The target, an ArsR/SmtB family transcription factor from an unclassified Rhizobium, has this sequence: MAEISKLEFKDFIVSSNILLAAMAHPKRLLMLQILLEEELSVTDLANRCGIKIGTVSRHLTILRSACLVTCKPYGTTCYYSCRSSAVTKMTRTLTDIQFPDADPMWS

The starting design is a 77-residue minibinder: MKKKKFKRFLSKRQIKKMVKIFSKVSDFFNRLEEVMEKKKDFDNFFEIFRDVLRKLNGSDAGIIIYLFLLLARQFFQ

Modelled complex:
């Protein structure tokens, strides 16, 4: 097989692992499920999660580095959101498989 | 159901369970990378996938494979 095929496979593995590692944390997964539904500042997200602002800020840096959240500036405040279809699809799939009788939690 | 917005979030127990699954998928991807880096003559994607699959233990193999295919579809679209 061509080296281009190996290169494409390596890119897929590395990209997917970065995404998965970013999602595999309880606080980050909670933040992602909120940010799929709402655009929030660090302060608003911290209030919604019941998590200290500094901790939320650190996790947002990790999520942004993994390209799972984006920041829209409005003046001096940045508003975060998640529009990753991979995050949406994986969390929906797991909800359906692992919690089949629960009400849908993701839209 | 389509008339409702989802207003509740995963419970702490549900979040922990999902995190554990994502960690197992990440471990699977790490093993794939390790096998790929050891091979000097890359034959094809399926050979590496098959080799790692043989070493996969536990009842989560189906979920790991499904999520792998989901991510592959996203990437190679």
């Amino acid at each position: 097989m061509a080296e281009i095929s190996k290169l494409e496979f390596k890119d897929f593995i590395v990209s997917s692992n970065i995404l998965l590692a970013a999602m595999a944390h309880p606080k980050r997964l909670l933040m992602l499920q909120i940010l799929l539904e709402e655009e929030l500042s660090v302060t608003d997200l911290a209030n919604r999660c019941g998590i200290k602002i500094g901790t939320v800020s650190r996790h947002l840096t990790i999520l942004r580095s993994a390209c799972l959240v984006t920041c829209k500036p409005y003046g001096t405040t940045c508003y975060y959101s998640c529009r990753s279809s991979a995050v949406t699809k994986m969390t929906r799939t797991l909800t359906d498989i692992q919690f089949p009788d629960a009400d849908p939690m993701w839209s | 159901m389509k008339k409702k917005k989802f207003k509740r979030f995963l419970s702490k127990r549900q979040i922990k369970k999902m995190v554990k699954i994502f960690s197992k998928v990440s471990d699977f991807f790490n093993r794939l990378e390790e096998v790929m880096e050891k091979k000097k003559d890359f034959d094809n994607f399926f050979e590496i996938f098959r080799d790692v699959l043989r070493k996969l233990n536990g009842s989560d193999a189906g979920i790991i494979i499904y999520l792998f295919l989901l991510l592959a579809r996203q990437f190679f679209q």

The site spans the target's N-terminal region (Phe9, Phe12, Ile13, Leu20), the stretch from Ala24 to Leu29, and a later helix carrying Met90 and Leu94. The binder meets it mainly with its first and third helices. All structures and outcomes here are computed, and none has been checked by experiment. Each step makes substitutions in the working design, the best binder so far.

Q: Step 1 puts glutamate in place of Val19, tryptophan in place of Phe45 and glutamate in place of Leu67. What happens?

A: The predicted loss is large, and the model finds no reliable binding arrangement. Val19 sits against target Ala24, His25, Pro26 and Leu29, Leu67 against target Met90 and Leu94, and Phe45 against target Phe9. Burying charges on the first two largely nonpolar patches is a likely cost.

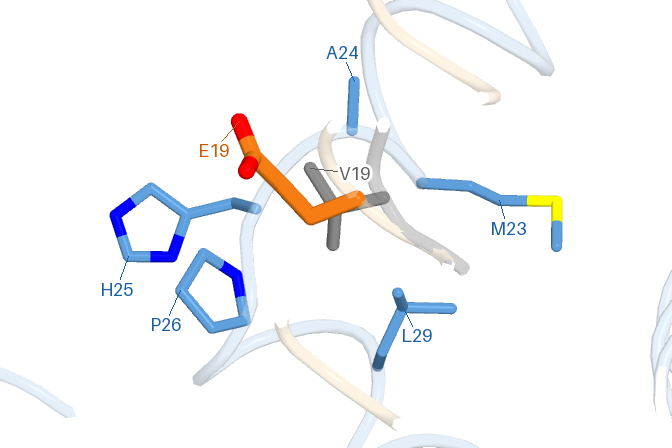
Glutamate in place of Val19 near target Ala24, Pro26 and Leu29, with the old side chain gray, the new one orange and the target blue. Each close-up shows one of several predicted models, with close polar atoms joined by dashes; only those that persist from model to model count as bonds in the text.

Q: What follows from threonine in place of Asn44, proline in place of Ile48 and leucine in place of Phe75?

A: The variant scores far below the working design. Leu75 keeps target Phe12 but gives up target Asp11 and Ser15. Positions 44 and 48 make no lasting contact, though a proline within the second helix may distort the binder.

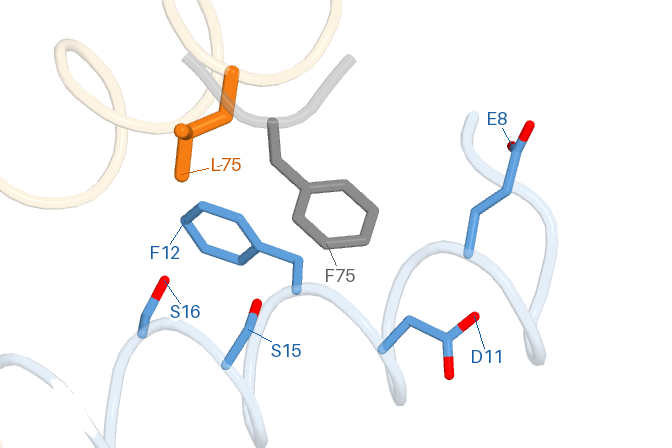
Leucine in place of Phe75, with target Asp11, Phe12 and Ser15.

Q: How about tyrosine in place of Glu33, methionine in place of Leu67, tryptophan in place of Ala72 and leucine in place of Gln74?

A: This is a predicted gain, and all four carry forward. Tyr33 extends from target Ile13 to Lys10 and Val14, while Trp72 adds target Ile4 and Phe9 to Phe12. Met67 keeps leucine's partners, and Leu74 trades hydrogen bonds to target Ser85 and Lys89 for packing on Ala86. Broader nonpolar coverage plausibly helps, but no single substitution can be credited.

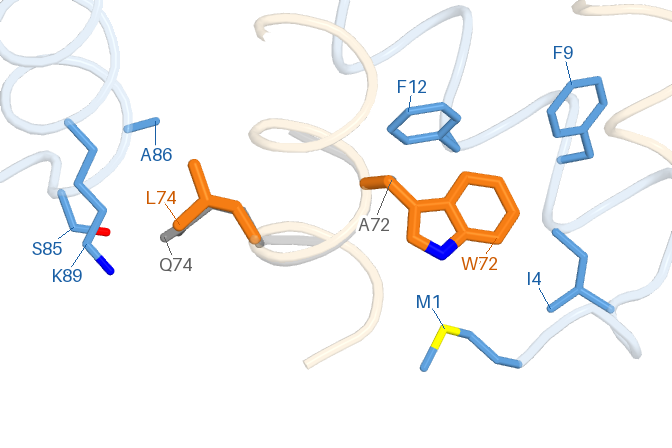
Leucine in place of Gln74 and tryptophan in place of Ala72, with target Ile4, Phe9, Phe12 and Ala86.

Q: Step 4 has tyrosine in place of Lys7 and of Phe42, and methionine in place of Ile48 and of Phe68. How does it fare?

A: The predicted effect is negative. Lys7's salt bridge to target Glu37 disappears, which may matter, and Tyr7 only grazes target Asp103. Tyr42 keeps target Lys6, Met48 has no lasting partner, and Met68 adds target Phe9 to Phe12.

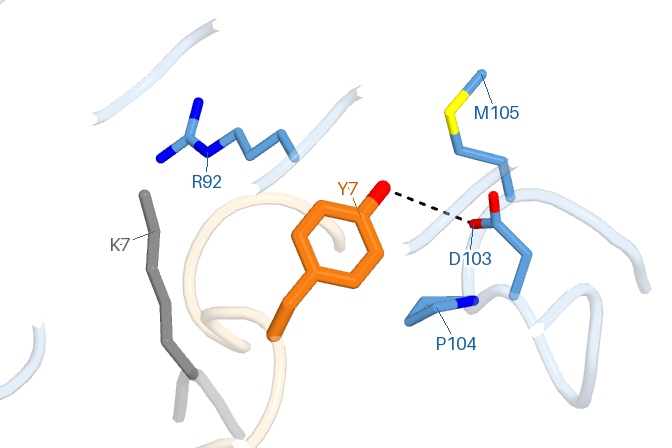
Tyrosine in place of Lys7 near target Asp103, with the old binder laid onto the new pose.

Q: What comes of valine in place of Lys7, asparagine in place of Met18, lysine in place of Val19 and tyrosine in place of Phe45?

A: By the model, this variant is much less likely to bind, and its placement is uncertain. It removes Lys7's salt bridge and shortens the side chain facing target Leu29, Thr91 and Leu94. As in step 1, a charge at position 19, beside target Pro26, is a suspect.

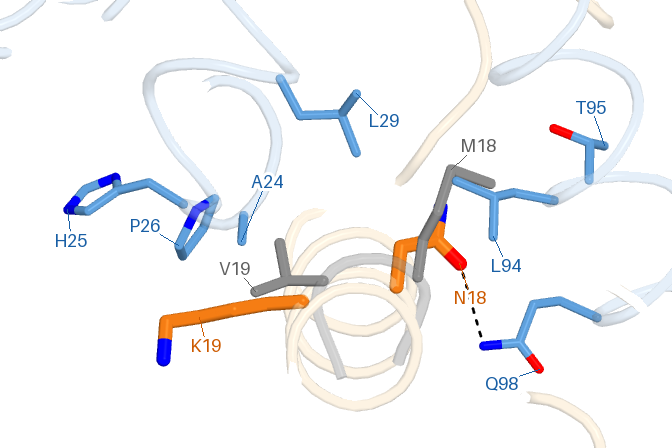
Asparagine in place of Met18 and lysine in place of Val19, with target Pro26, Leu29 and Leu94.

Q: And histidine in place of Lys5, isoleucine in place of Val19, methionine in place of Phe22 and glutamate in place of Phe68?

A: The result is a predicted loss. His5 stays off the interface, Ile19 adds target Leu29, and Met22 keeps all of phenylalanine's partners. Glu68 sets a charge against target Phe12, a possible cost, and binder Lys17 loses its hydrogen bond to target Gln98.

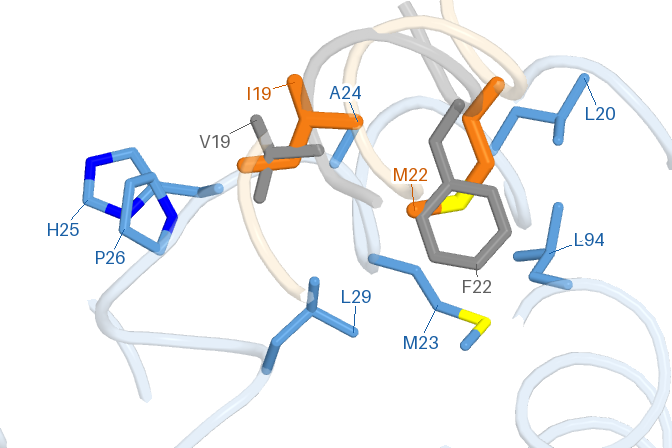
Methionine in place of Phe22 and isoleucine in place of Val19, with target Met23, Ala24 and Leu29.

Q: Step 7 brings proline in place of Leu10, glycine in place of Phe42 and threonine in place of Leu71. What is the effect?

A: The prediction is essentially unchanged, so the working design stays. Pro10 lets go of target Phe99, Gly42 of target Lys6 and Thr71 of target Leu20. These contacts seem dispensable, with Thr71 still meeting target Phe12 and Met90.

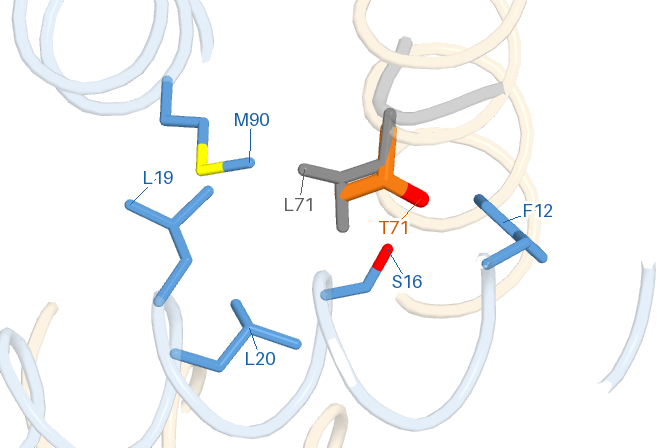
Threonine in place of Leu71, with target Phe12, Leu20 and Met90.

Q: What about phenylalanine in place of Tyr66, leucine in place of Phe68, and isoleucine in place of Leu70 and of Leu71?

A: This third-helix variant scores below the working design. Phe66 and Ile71 keep their partners, but Leu68 loses target Phe12, and Ile70 moves from target Lys89 and Met90 to Thr93. Even conservative swaps can apparently loosen the packing.

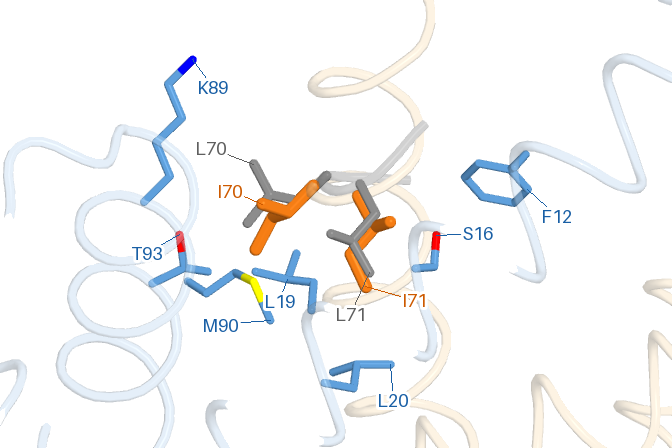
Isoleucine in place of Leu70 and of Leu71, with target Phe12, Met90 and Thr93.

Q: Where do leucine in place of Phe22, arginine in place of Leu32 and leucine in place of Phe46 lead?

A: They lead to a predicted loss. The smaller Leu22 no longer reaches target Leu20, Leu29 or Met90, suggesting an underfilled pocket. Arg32 only brushes target Ile13, where leucine packs, and position 46 stays clear of the target.

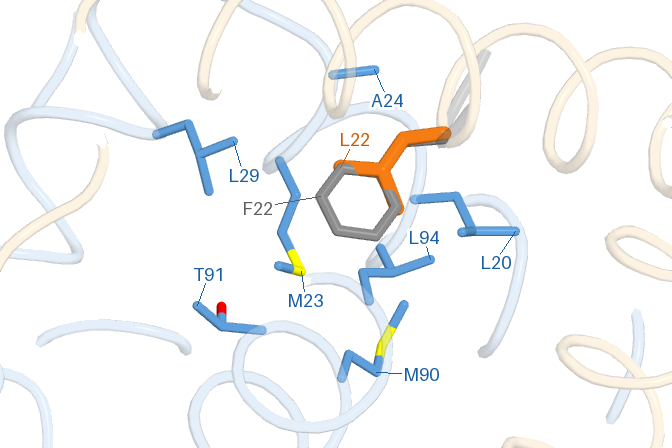
Leucine in place of Phe22, with target Leu20, Leu29, Met90 and Leu94.

Q: Step 10 puts proline in place of Lys5, glutamine in place of Met18 and proline in place of Phe45. What happens?

A: The variant scores above the working design and replaces it. Gln18 gives up target Leu29 and Thr91 but keeps Leu94 and hydrogen-bonds to Thr95, which may suit this partly polar edge. Pro45 retains target Ile4 and Phe9 from the start of the second helix, where proline is usually tolerated. Pro5 makes no lasting contact, and the contributions cannot be separated.

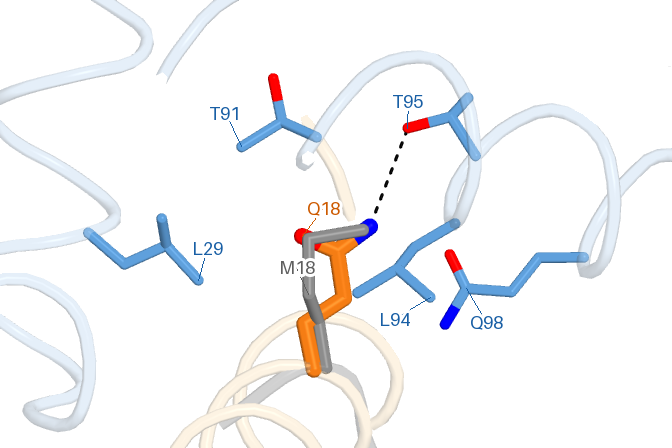
Glutamine in place of Met18, with target Leu94 and Thr95.

Q: What follows from arginine in place of Phe6 and of Leu10, with histidine in place of Phe75?

A: The predicted effect is neutral, and nothing is kept. Arg6 forms a salt bridge with target Glu38 but approaches the like-charged Arg48. Arg10 exchanges a backbone hydrogen bond to target Gln33 for a hydrogen bond to Thr95. His75 holds target Asp11 and Phe12 but drops Ser15. These changes may cancel.

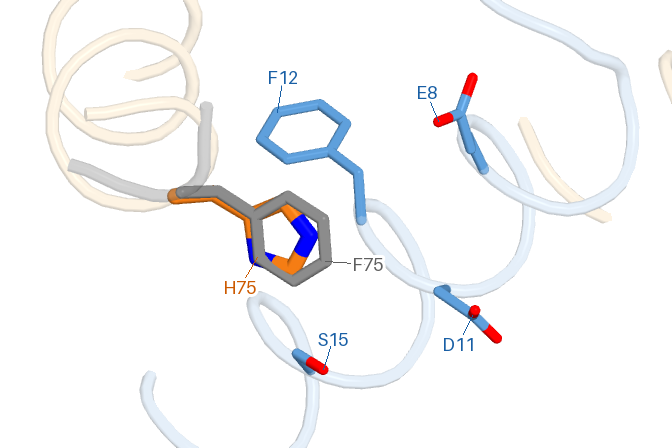
Histidine in place of Phe75, with target Asp11, Phe12 and Ser15.

Q: How do tyrosine in place of Arg8, methionine in place of Phe22 and histidine in place of Phe75 fare?

A: They score level with the working design, which stays. Tyr8 just grazes target Gln33, and His75 hydrogen-bonds to target Asp11. Met22 trades target Thr91 for Leu20 and keeps its other partners, so a long, flexible side chain can apparently fill this pocket.

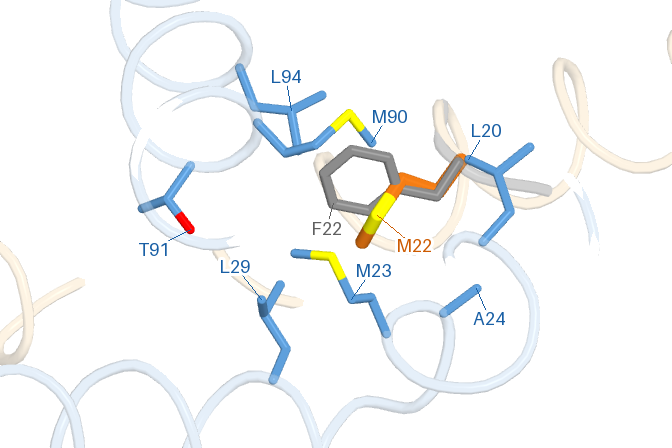
Methionine in place of Phe22, with target Leu20, Met23, Met90 and Leu94.

Q: Step 13 has glutamine in place of Leu10, lysine in place of Val25, phenylalanine in place of Leu70 and leucine in place of Phe76. What results?

A: A large predicted loss results, with no dependable placement on the target. Val25 rests on target Leu20, where lysine's charge would probably be unwelcome. Phe76 covers target Ile4, Glu8 and Phe12, which leucine may struggle to span. Either could contribute, as could the other two substitutions.

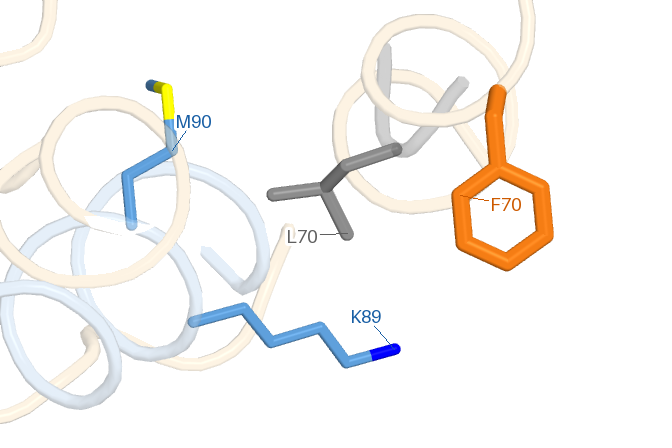
Phenylalanine in place of Leu70 near target Lys89 and Met90, with the variant laid onto the earlier design's pose.

Q: And methionine in place of Phe9, arginine in place of Phe46 and phenylalanine in place of Leu70?

A: The prediction holds steady, and the working design stays. Met9 keeps target Gln33 and Ile34, while Arg46 retains only a glancing contact with target Met1. Phe70 adds target Thr93 to Lys89 and Met90, so it is unlikely to explain step 13 alone.

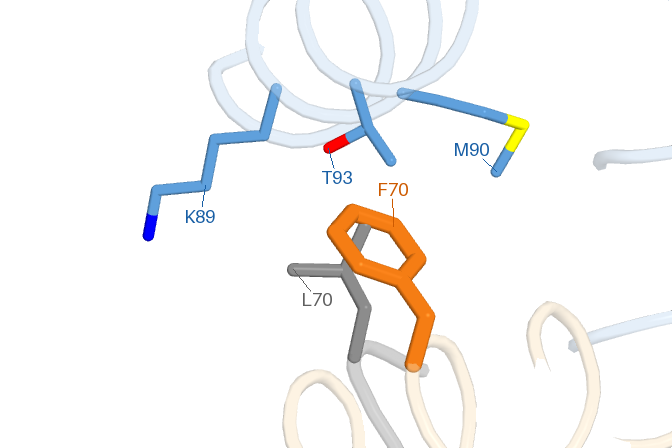
Phenylalanine in place of Leu70, with target Lys89, Met90 and Thr93.

Q: What comes of leucine in place of Val19, alanine in place of Phe42, histidine in place of Pro45 and tyrosine in place of Phe75?

A: The model makes this variant less likely to bind. Leu19 loses target Leu29 despite being larger, hinting that shape matters here. Ala42 leaves the interface, though glycine there is tolerated in step 7. His45 adds a hydrogen bond to the backbone of target Ile4, and Tyr75 keeps its partners.

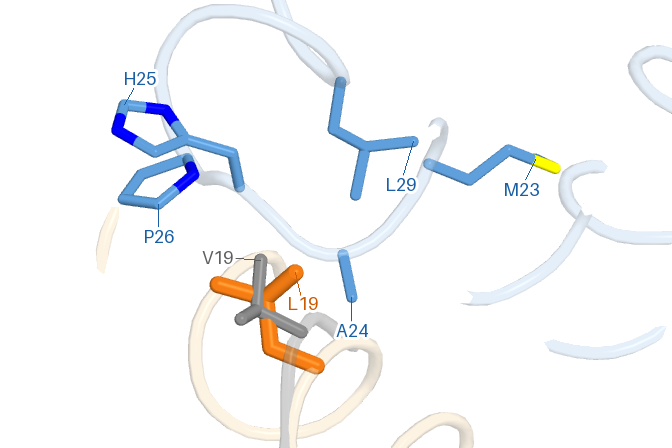
Leucine in place of Val19, with target Ala24, Pro26 and Leu29.

Q: Step 16 brings histidine in place of Ile15, tyrosine in place of Phe42 and asparagine in place of Leu71. What is the effect?

A: The predicted effect is strongly negative, and the binder shifts on the target. Asn71 leaves target Phe12, Leu20 and Met90 for Lys89, plausibly costing a nonpolar anchor. His15 keeps its partners and hydrogen-bonds to the backbone of target Pro26, while Tyr42 keeps only target Lys6.

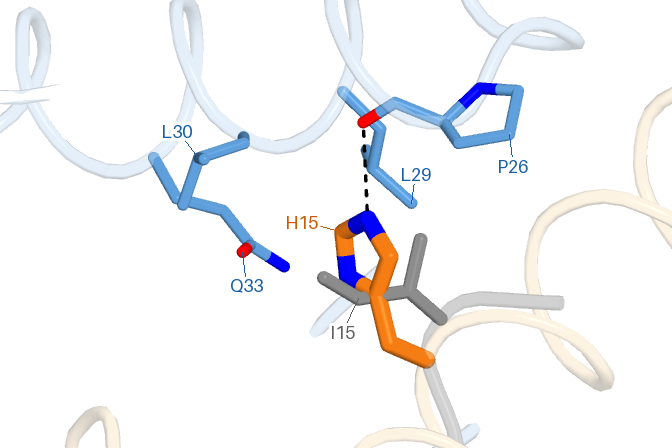
Histidine in place of Ile15, with target Pro26, Leu29 and Leu30.

Q: What about phenylalanine in place of Asn30, valine in place of Met36 and methionine in place of Leu71?

A: There is no appreciable predicted change, so none is kept. Phe30 forfeits the hydrogen bond to target Asn17, and Val36 loses target Ile13. Met71 keeps target Phe12 and Leu20 and trades Met90 for Ser16 and Leu19, apparently preserving enough packing.

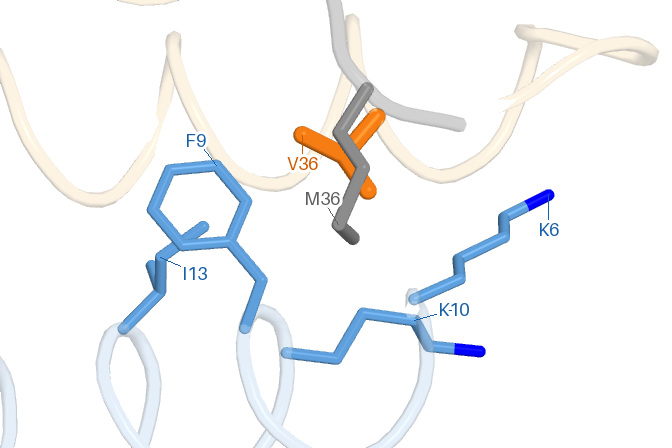
Valine in place of Met36, with target Lys6, Phe9, Lys10 and Ile13.

Q: Where do methionine in place of Phe22, leucine in place of Phe29 and glutamate in place of Leu71 lead?

A: The variant scores below the working design. Leu29 of the binder loses target Phe12 and Leu20. Glu71 hydrogen-bonds to target Ser16 but loses Leu20 and Met90, and Met22 also drops target Met90. Since Met22 is tolerated in step 12, the other two are likelier causes.

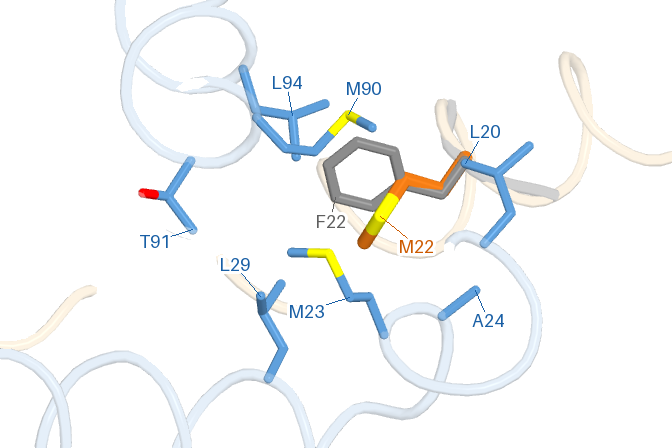
Methionine in place of Phe22, with target Leu20, Met23, Met90 and Leu94.

The best design overall comes from step 10 and includes the substitutions of step 3. It scores above the start, and its interface is predicted with confidence: MKKKPFKRFLSKRQIKKQVKIFSKVSDFFNRLYEVMEKKKDFDNPFEIFRDVLRKLNGSDAGIIIYMFLLLWRLFFQ

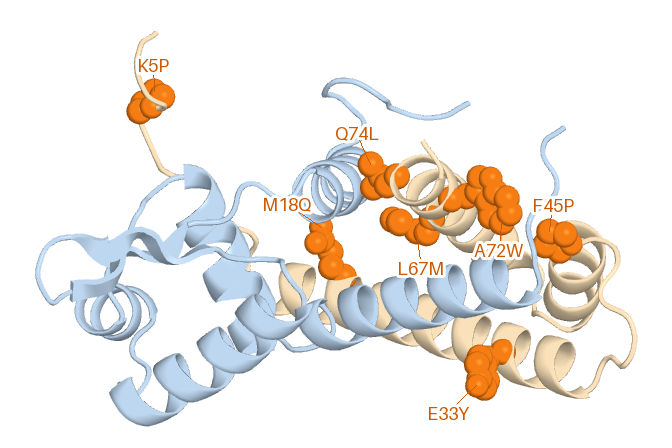
The final complex, with the target pale blue, the binder pale orange and side chains that differ from the start as orange spheres.

The predictions favor a broad, mostly nonpolar interface, though grouped substitutions make each positional lesson an inference. On the binder's first helix, they favor compact Val19 by target Pro26, nonpolar Ile15 and Val25, phenylalanine or possibly methionine at 22 by target Met23 and Leu94, and aromatic Phe29 over target Phe12 and Leu20. On the third helix, they favor nonpolar residues at 67 and 70 against target Met90, aromatics at 68, 72, 75 and 76 around target Phe12, and leucine, methionine or threonine at 71. Tyr33 and the hydrogen-bonding Gln18 both belong to predicted gains, while the loop positions 6, 9, 10 and 42 look forgiving.

The predictions argue against charges at 19, 25, 67 or 68, asparagine or glutamate at 71, leucine in place of the central aromatics, and proline within the second helix. An added hydrogen bond does not by itself signal a predicted gain, especially when nonpolar packing is lost alongside it.